# Designing a nanobody against PagP

The target is lipid A acyltransferase PagP from Bordetella bronchiseptica: CDGWPSWARGACQRVDQIWNEGGNDLYLTGYSWHNRAMYSSDKIRSFNELAWGGGLGKSIYDEDGDWQGLYAMAFLDSHSDIEPIAGYGFQKIGRIGADTRLGIGYTVFLTSRSDIMSRVPFPGILPLVSAGYRDATLYATYIPGGKGNGNVLFMFGRWEF

The starting nanobody, numbered sequentially along its chain, is: EVQLVESGGGVVQPGRSLRLSCAASGFTLSKNFMSWVRQAPGKGLEWIGDITIKGKTFYNPSLKSLVTISRDDSTNTLYLQMNSLRAEDTAIYYCAKADDPRNYYYDLWGKGTLVTVSS

Folding the sequences together gives this model.
Amino acid sequence: CDGWPSWARGACQRVDQIWNEGGNDLYLTGYSWHNRAMYSSDKIRSFNELAWGGGLGKSIYDEDGDWQGLYAMAFLDSHSDIEPIAGYGFQKIGRIGADTRLGIGYTVFLTSRSDIMSRVPFPGILPLVSAGYRDATLYATYIPGGKGNGNVLFMFGRWEF
Amino acid sequence: EVQLVESGGGVVQPGRSLRLSCAASGFTLSKNFMSWVRQAPGKGLEWIGDITIKGKTFYNPSLKSLVTISRDDSTNTLYLQMNSLRAEDTAIYYCAKADDPRNYYYDLWGKGTLVTVSS
């Protein structure tokens, strides 16, 4: 990270810490729910809402007990096409028991879709909430949009190993 | 030698306050996640709360209004302030060093200090 600009060095050092000190994560995806109020019944029936996929990552719990992770995943999008995604996630963690945590935060990522710019990668940022028990965490995000576009609840799991 | 020693327990009347201390030796408290845990007679362990490396605290929701965790880095001592004590707060109180910031695994425990709340 020493060769990076001073304004980016902190981010580089955190990424390096996650990669070198972080634990291993297994991600499993499984569901995208399209807001029924924003889509016609016919269009909903054309979607694949079983978003099977998986991935791997590395993550830490930082000095405040908050979660930071790097990941790479691939899953089936609403049209049953493969959507690769890689990025960074942050969760501010609140504890509600010895083994139980809740989180709220965001993810920033790069992804590619067959129906967007012929698979040219594009960036994104999404809000992300979580609930975890020991080594398992369930995440959810909502992808906003207009009628017939976006407005999707996406859920996935993480297992620390 | 690496150890944790609790003190400050004893017999107190209901409604009173009590501050427990946990002196650490052989390691630095402020570089570790620390927890307070208690065990009432005949019951399992009950998590009271945590303090993070940067001093952020988390508490068991059922105890949050009654307890405060603090740390004095100059004396390497962890504190548990308990207010409005009730008979059900009678327990052995332990401090523990968490190996994992999720606190489901503790790699170092103190000997415990007995608190008895009795009229």

All structures and outcomes here are computed predictions, not measurements.

## Step 1: R102K

Problem: Evaluate how R102K affects this binder compared with the starting design.

Solution: It probably outperforms the start. In CDR3, R102 rests against target Y61 and forms a salt bridge with target E160. Lysine keeps both contacts and adds a bridge to target D135, which may explain the gain. This variant becomes the running best.

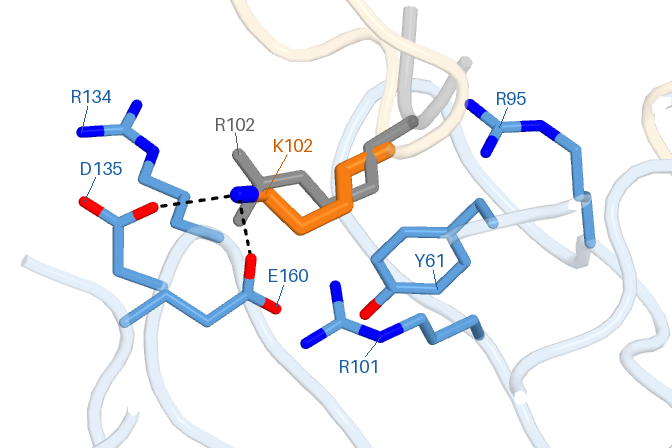
R102K near target Y61, D135 and E160, with the old side chain gray, the new one orange and target residues blue. Dashes in these pictures mark polar contacts in a single prediction; some don't hold up in repeat predictions, and the text doesn't count them.

## Step 2: F33I+D50E+T52N+P101L

Problem: Should I prioritize F33I+D50E+T52N+P101L when choosing which binders to make?

Solution: No, predicted binding falls sharply. The original residues touch target Y61 and E63 to G65, while binder D50 pairs with target R95. The variant cannot be placed reliably, so its contacts offer no explanation, and the running best stands.

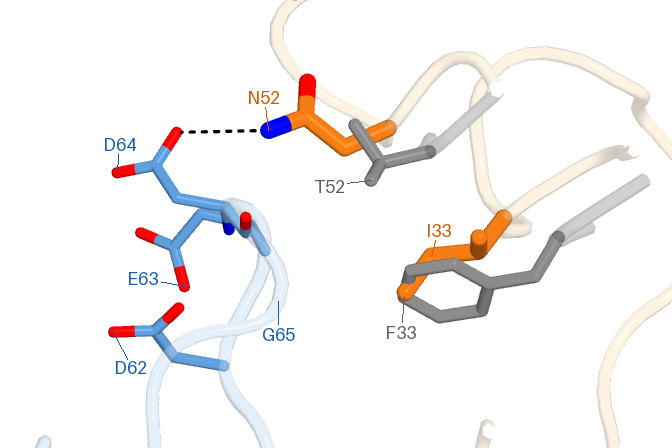
T52N and F33I beside target D62 to G65.

## Step 3: T52F+K54S+K102R

Problem: In terms of binding, is T52F+K54S+K102R an improvement or a regression over the running best?

Solution: A predicted regression. Beforehand, binder T52 and K54 hold target E63 and D64, and binder K102 bridges target D135 and E160. The new binding geometry is uncertain and no single swap can be blamed. The set is dropped.

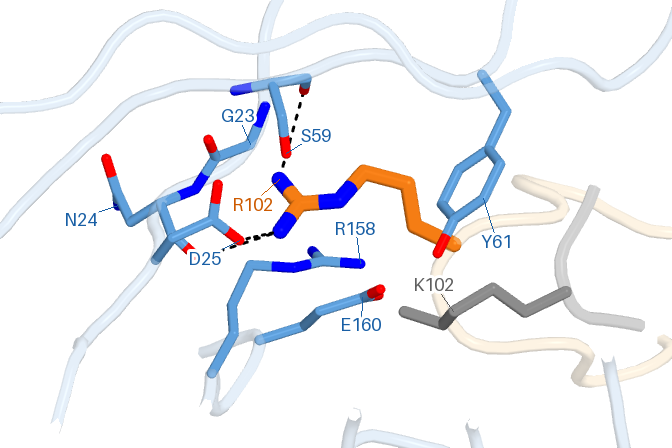
K102R near target D25, Y61 and E160, with the old binder laid onto the new pose.

## Step 4: A98G

Problem: What does A98G do to affinity for the target?

Solution: It leaves predicted affinity about the same. Neither residue at this CDR3 position makes lasting contact with PagP. Elsewhere, gains and losses may cancel: binder N103 gains a hydrogen bond to target R95, while binder K56 loses its salt bridge to target D66. Alanine stays.

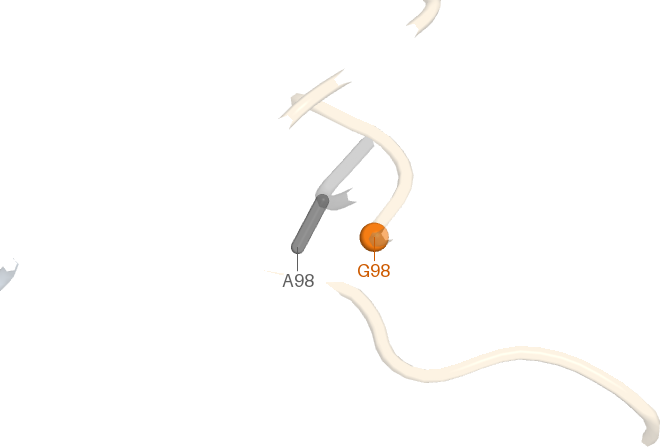
A98G, with no target residue close enough to draw.

## Step 5: Y104H

Problem: Evaluate Y104H against the running best.

Solution: It probably underperforms. In CDR3, Y104 lies against target D99 and R134; histidine instead meets target R95 and A98. The salt bridges from binder D50 and K56 disappear, plausibly costing more than the new contacts repay. Tyrosine is retained.

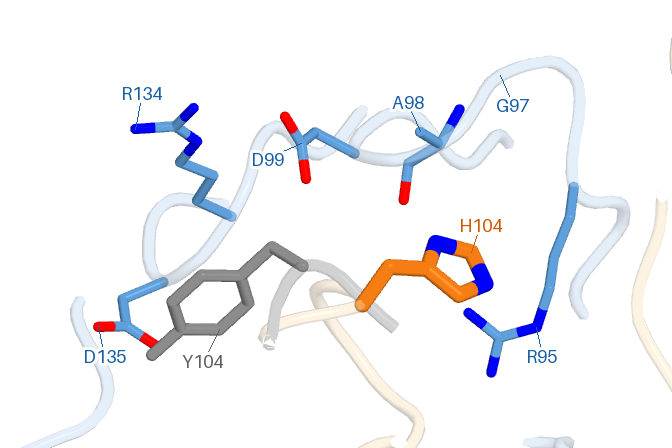
Y104H among target R95, A98, D99 and R134.

## Step 6: K54S+K56R+K102R+N103P

Problem: Does K54S+K56R+K102R+N103P deserve priority among binders to make?

Solution: Yes, predicted binding rises, and all four swaps carry forward. In CDR2, S54 adds hydrogen bonds to target E63 and D64. Binder R56 keeps the bridge to target D66 and adds bonds to the backbone of target D64 and I93.

In CDR3, R102 trades target D135 for D25, retains E160, and hydrogen-bonds to G23, N24 and S59, as suits arginine's broad, donor-rich tip. Binder N103 only grazed target R95, whereas proline sits against target Y61. K54S and K102R also appear in the losing step 3, so their value may depend on the accompanying swaps.

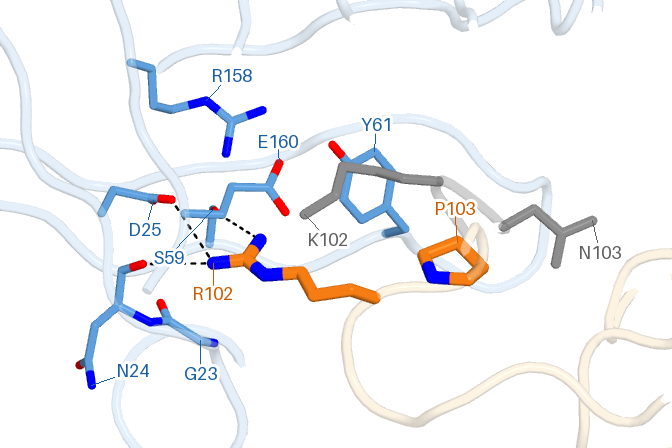
K102R and N103P near target D25, Y61 and E160, with the old binder laid onto the new pose.

## Step 7: S54H+R102N+Y104W

Problem: Is S54H+R102N+Y104W an improvement or a regression in binding?

Solution: A large predicted regression, so it is discarded. Binder N102 replaces arginine's whole network with a hydrogen bond to target D135. Binder H54 keeps only some of serine's contacts, although W104 touches more of the target than tyrosine does. Losing the positive charge beside target D25 and E160 is a likely cause, though it is not tested alone.

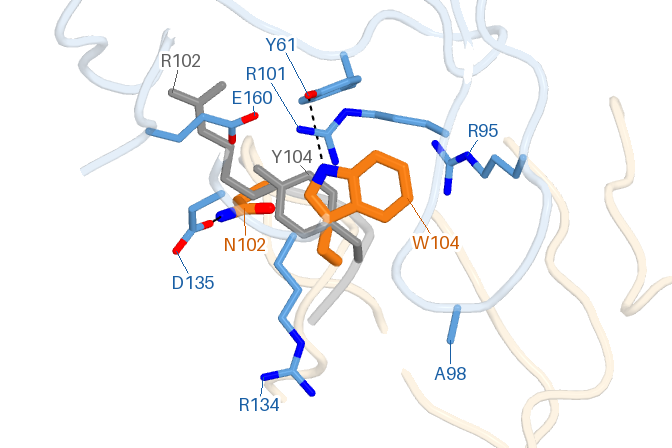
Y104W and R102N near target Y61, R95, D135 and E160.

## Step 8: F33A+T52F+I53P

Problem: A basic question, perhaps, but what does F33A+T52F+I53P do to affinity?

Solution: It raises predicted affinity, giving a new running best. In CDR1, A33 gives up contact with target G65. Binder F52 loses threonine's hydrogen bond but spreads across target D64, G65 and R95. Binder P53 still touches target E63, without the earlier backbone bond. Shrinking residue 33 may make room for the ring at 52, since T52F is paired with F33 in the losing step 3.

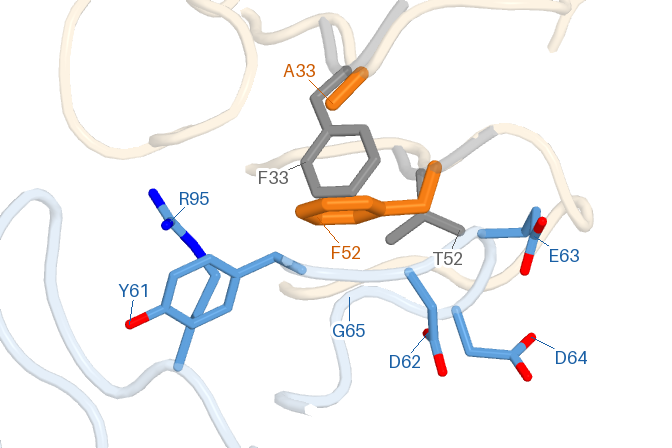
T52F and F33A beside target D64, G65 and R95.

## Step 9: F52Y+R56K+Y105L

Problem: Assess how F52Y+R56K+Y105L compares with the running best.

Solution: It probably matches it and is not adopted. Binder Y52 gains a hydrogen bond to target R95. Binder K56 keeps the bridge to target D66 but lacks arginine's bonds to the backbone, and CDR3's L105 lets go of target D135. These changes may offset one another.

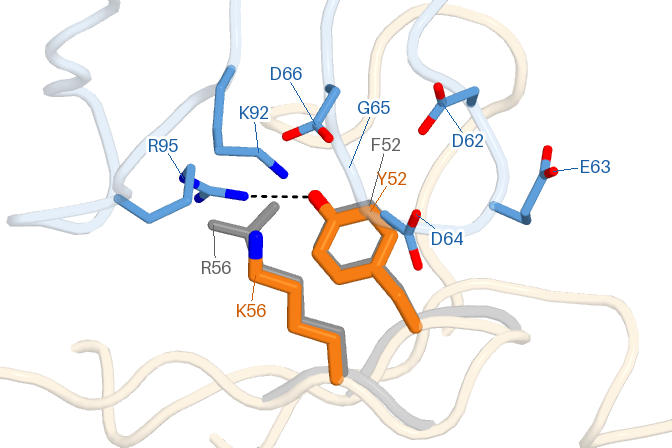
F52Y and R56K near target D64, D66 and R95.

## Step 10: D50E+P53K+S54K

Problem: Should I move D50E+P53K+S54K up the queue?

Solution: No, expected binding falls, and the running best is unchanged. Binder E50 still bridges target R95 but no longer nestles against it. Neither lysine forms a salt bridge with the acidic target loop, and K54 loses serine's contacts with target D64. Close fit seems to matter more here than added charge.

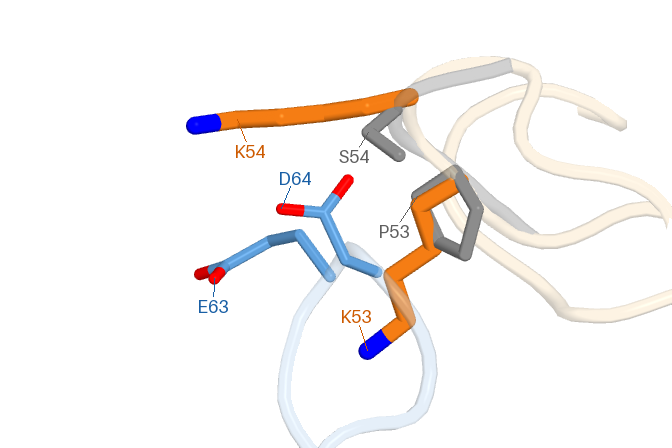
S54K and P53K beside target E63 and D64.

## Step 11: N32Y+F52Y+P101Y+Y105L

Problem: For binding, is N32Y+F52Y+P101Y+Y105L an advance or a setback?

Solution: A predicted setback, so none is kept. Binder position 32 stays out of steady contact, while Y101 settles against target E21 and G22, which proline only brushes. Binder Y52 loses target R95, binder L105 loses target D135, and binder R102 slips from target G23. Together, these losses may outweigh the gains.

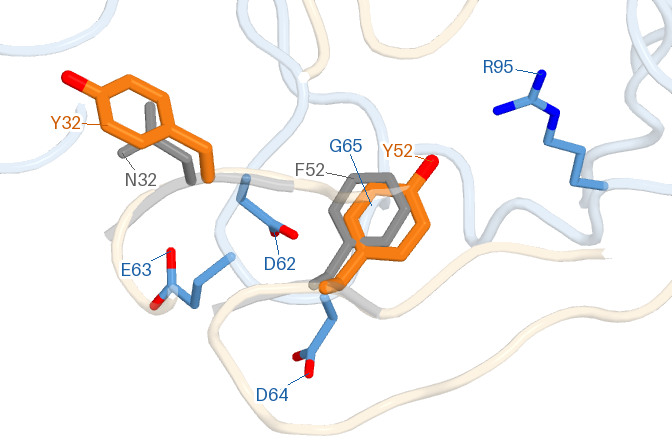
F52Y and N32Y with target D64, G65 and R95.

## Step 12: F52Y+A98G+P101K

Problem: What happens to affinity with F52Y+A98G+P101K?

Solution: Modelled affinity hardly moves, and the running best remains. Binder K101 adds hydrogen bonds to the backbone of target E21 and G22, perhaps balanced by binder R102 losing its bond to target G23. Binder Y52 keeps target D64 and G65 but not R95, and binder G98 makes no lasting contact.

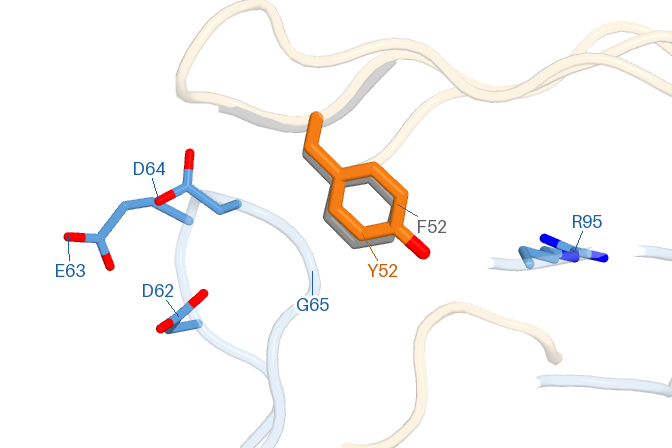
F52Y near target D64, G65 and R95.

## Step 13: A98G

Problem: Evaluate A98G alone on the present running best.

Solution: It probably does slightly better, and it is kept. Binder position 98 still has no stable target contact, but binder P101 now rests on target G22 and G23, and binder R102 bonds to the backbone of target S59. Glycine's flexibility may help CDR3 settle, though the neutral result in step 4 suggests that this depends on the surrounding sequence.

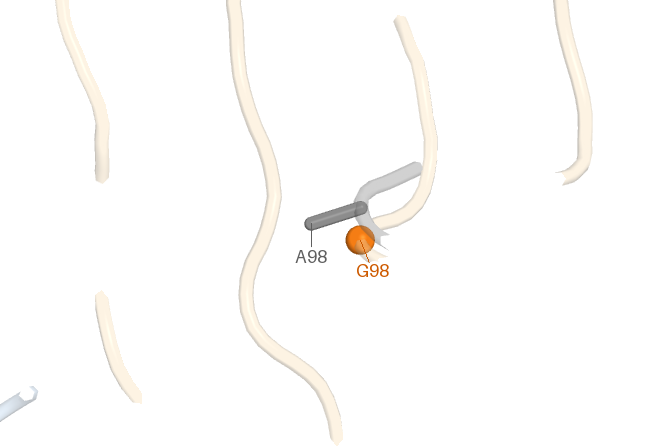
A98G, with no target residue near enough to show.

## Step 14: F52H

Problem: Is F52H worth prioritizing?

Solution: No, predicted binding falls, so phenylalanine stays. F52 covers target E63, D64 and G65, whereas the smaller, more polar histidine misses E63. Binder D50 and S54 also lose some close contact, suggesting that the larger ring supports its neighbours.

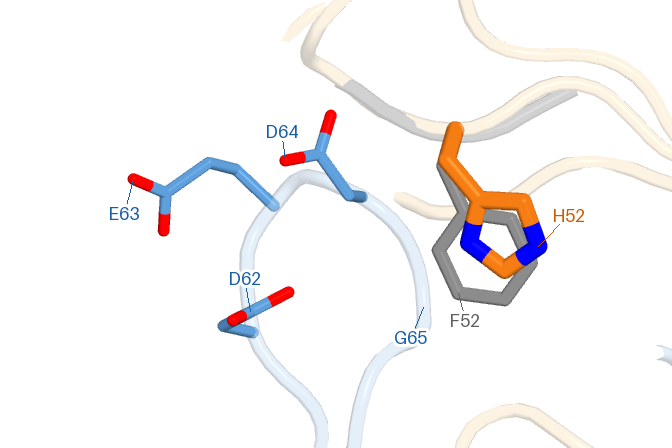
F52H beside target E63, D64 and G65.

## The final design

The overall best carries F33A+T52F+I53P+K54S+K56R+A98G+N103P, with position 102 back at its original arginine. It is predicted to bind far better than the start, with a confidently modelled interface.

Its sequence is: EVQLVESGGGVVQPGRSLRLSCAASGFTLSKNAMSWVRQAPGKGLEWIGDIFPSGRTFYNPSLKSLVTISRDDSTNTLYLQMNSLRAEDTAIYYCAKGDDPRPYYYDLWGKGTLVTVSS

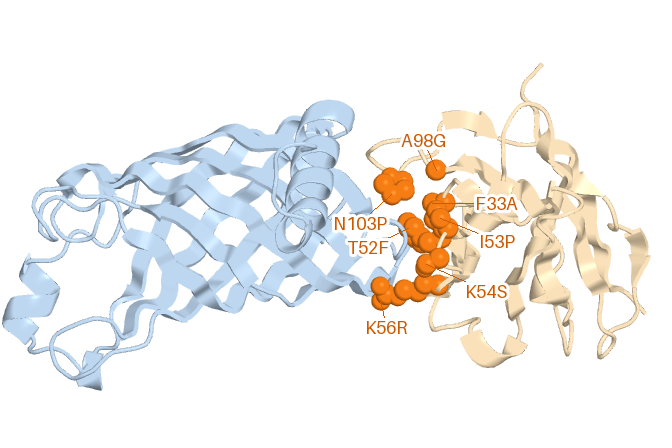
The final complex, with the target pale blue, the binder pale orange and side chains that differ from the start as orange spheres.

## What this target wants

Around the target's E63 to D66 stretch, the predictions favor a close-fitting CDR2: phenylalanine at 52, accompanied by A33 and P53, and hydrogen-bonding S54 and R56. These arrive in groups, so individual credit is uncertain. Binder D50 supplies a negative charge for target R95, against which binder W47 and F58 also lie.

In CDR3, they favor a positive residue at 102, in the final setting an arginine reaching target D25 and E160. Binder P103 and Y104 cover target Y61, binder Y105 bonds to target D135, and glycine at binder 98 offers a small, context-dependent benefit.

The predictions argue against histidine at binder 52 or 104. Less directly, they also discourage a neutral residue at 102 and combinations that lengthen D50 or replace S54 with something bulkier.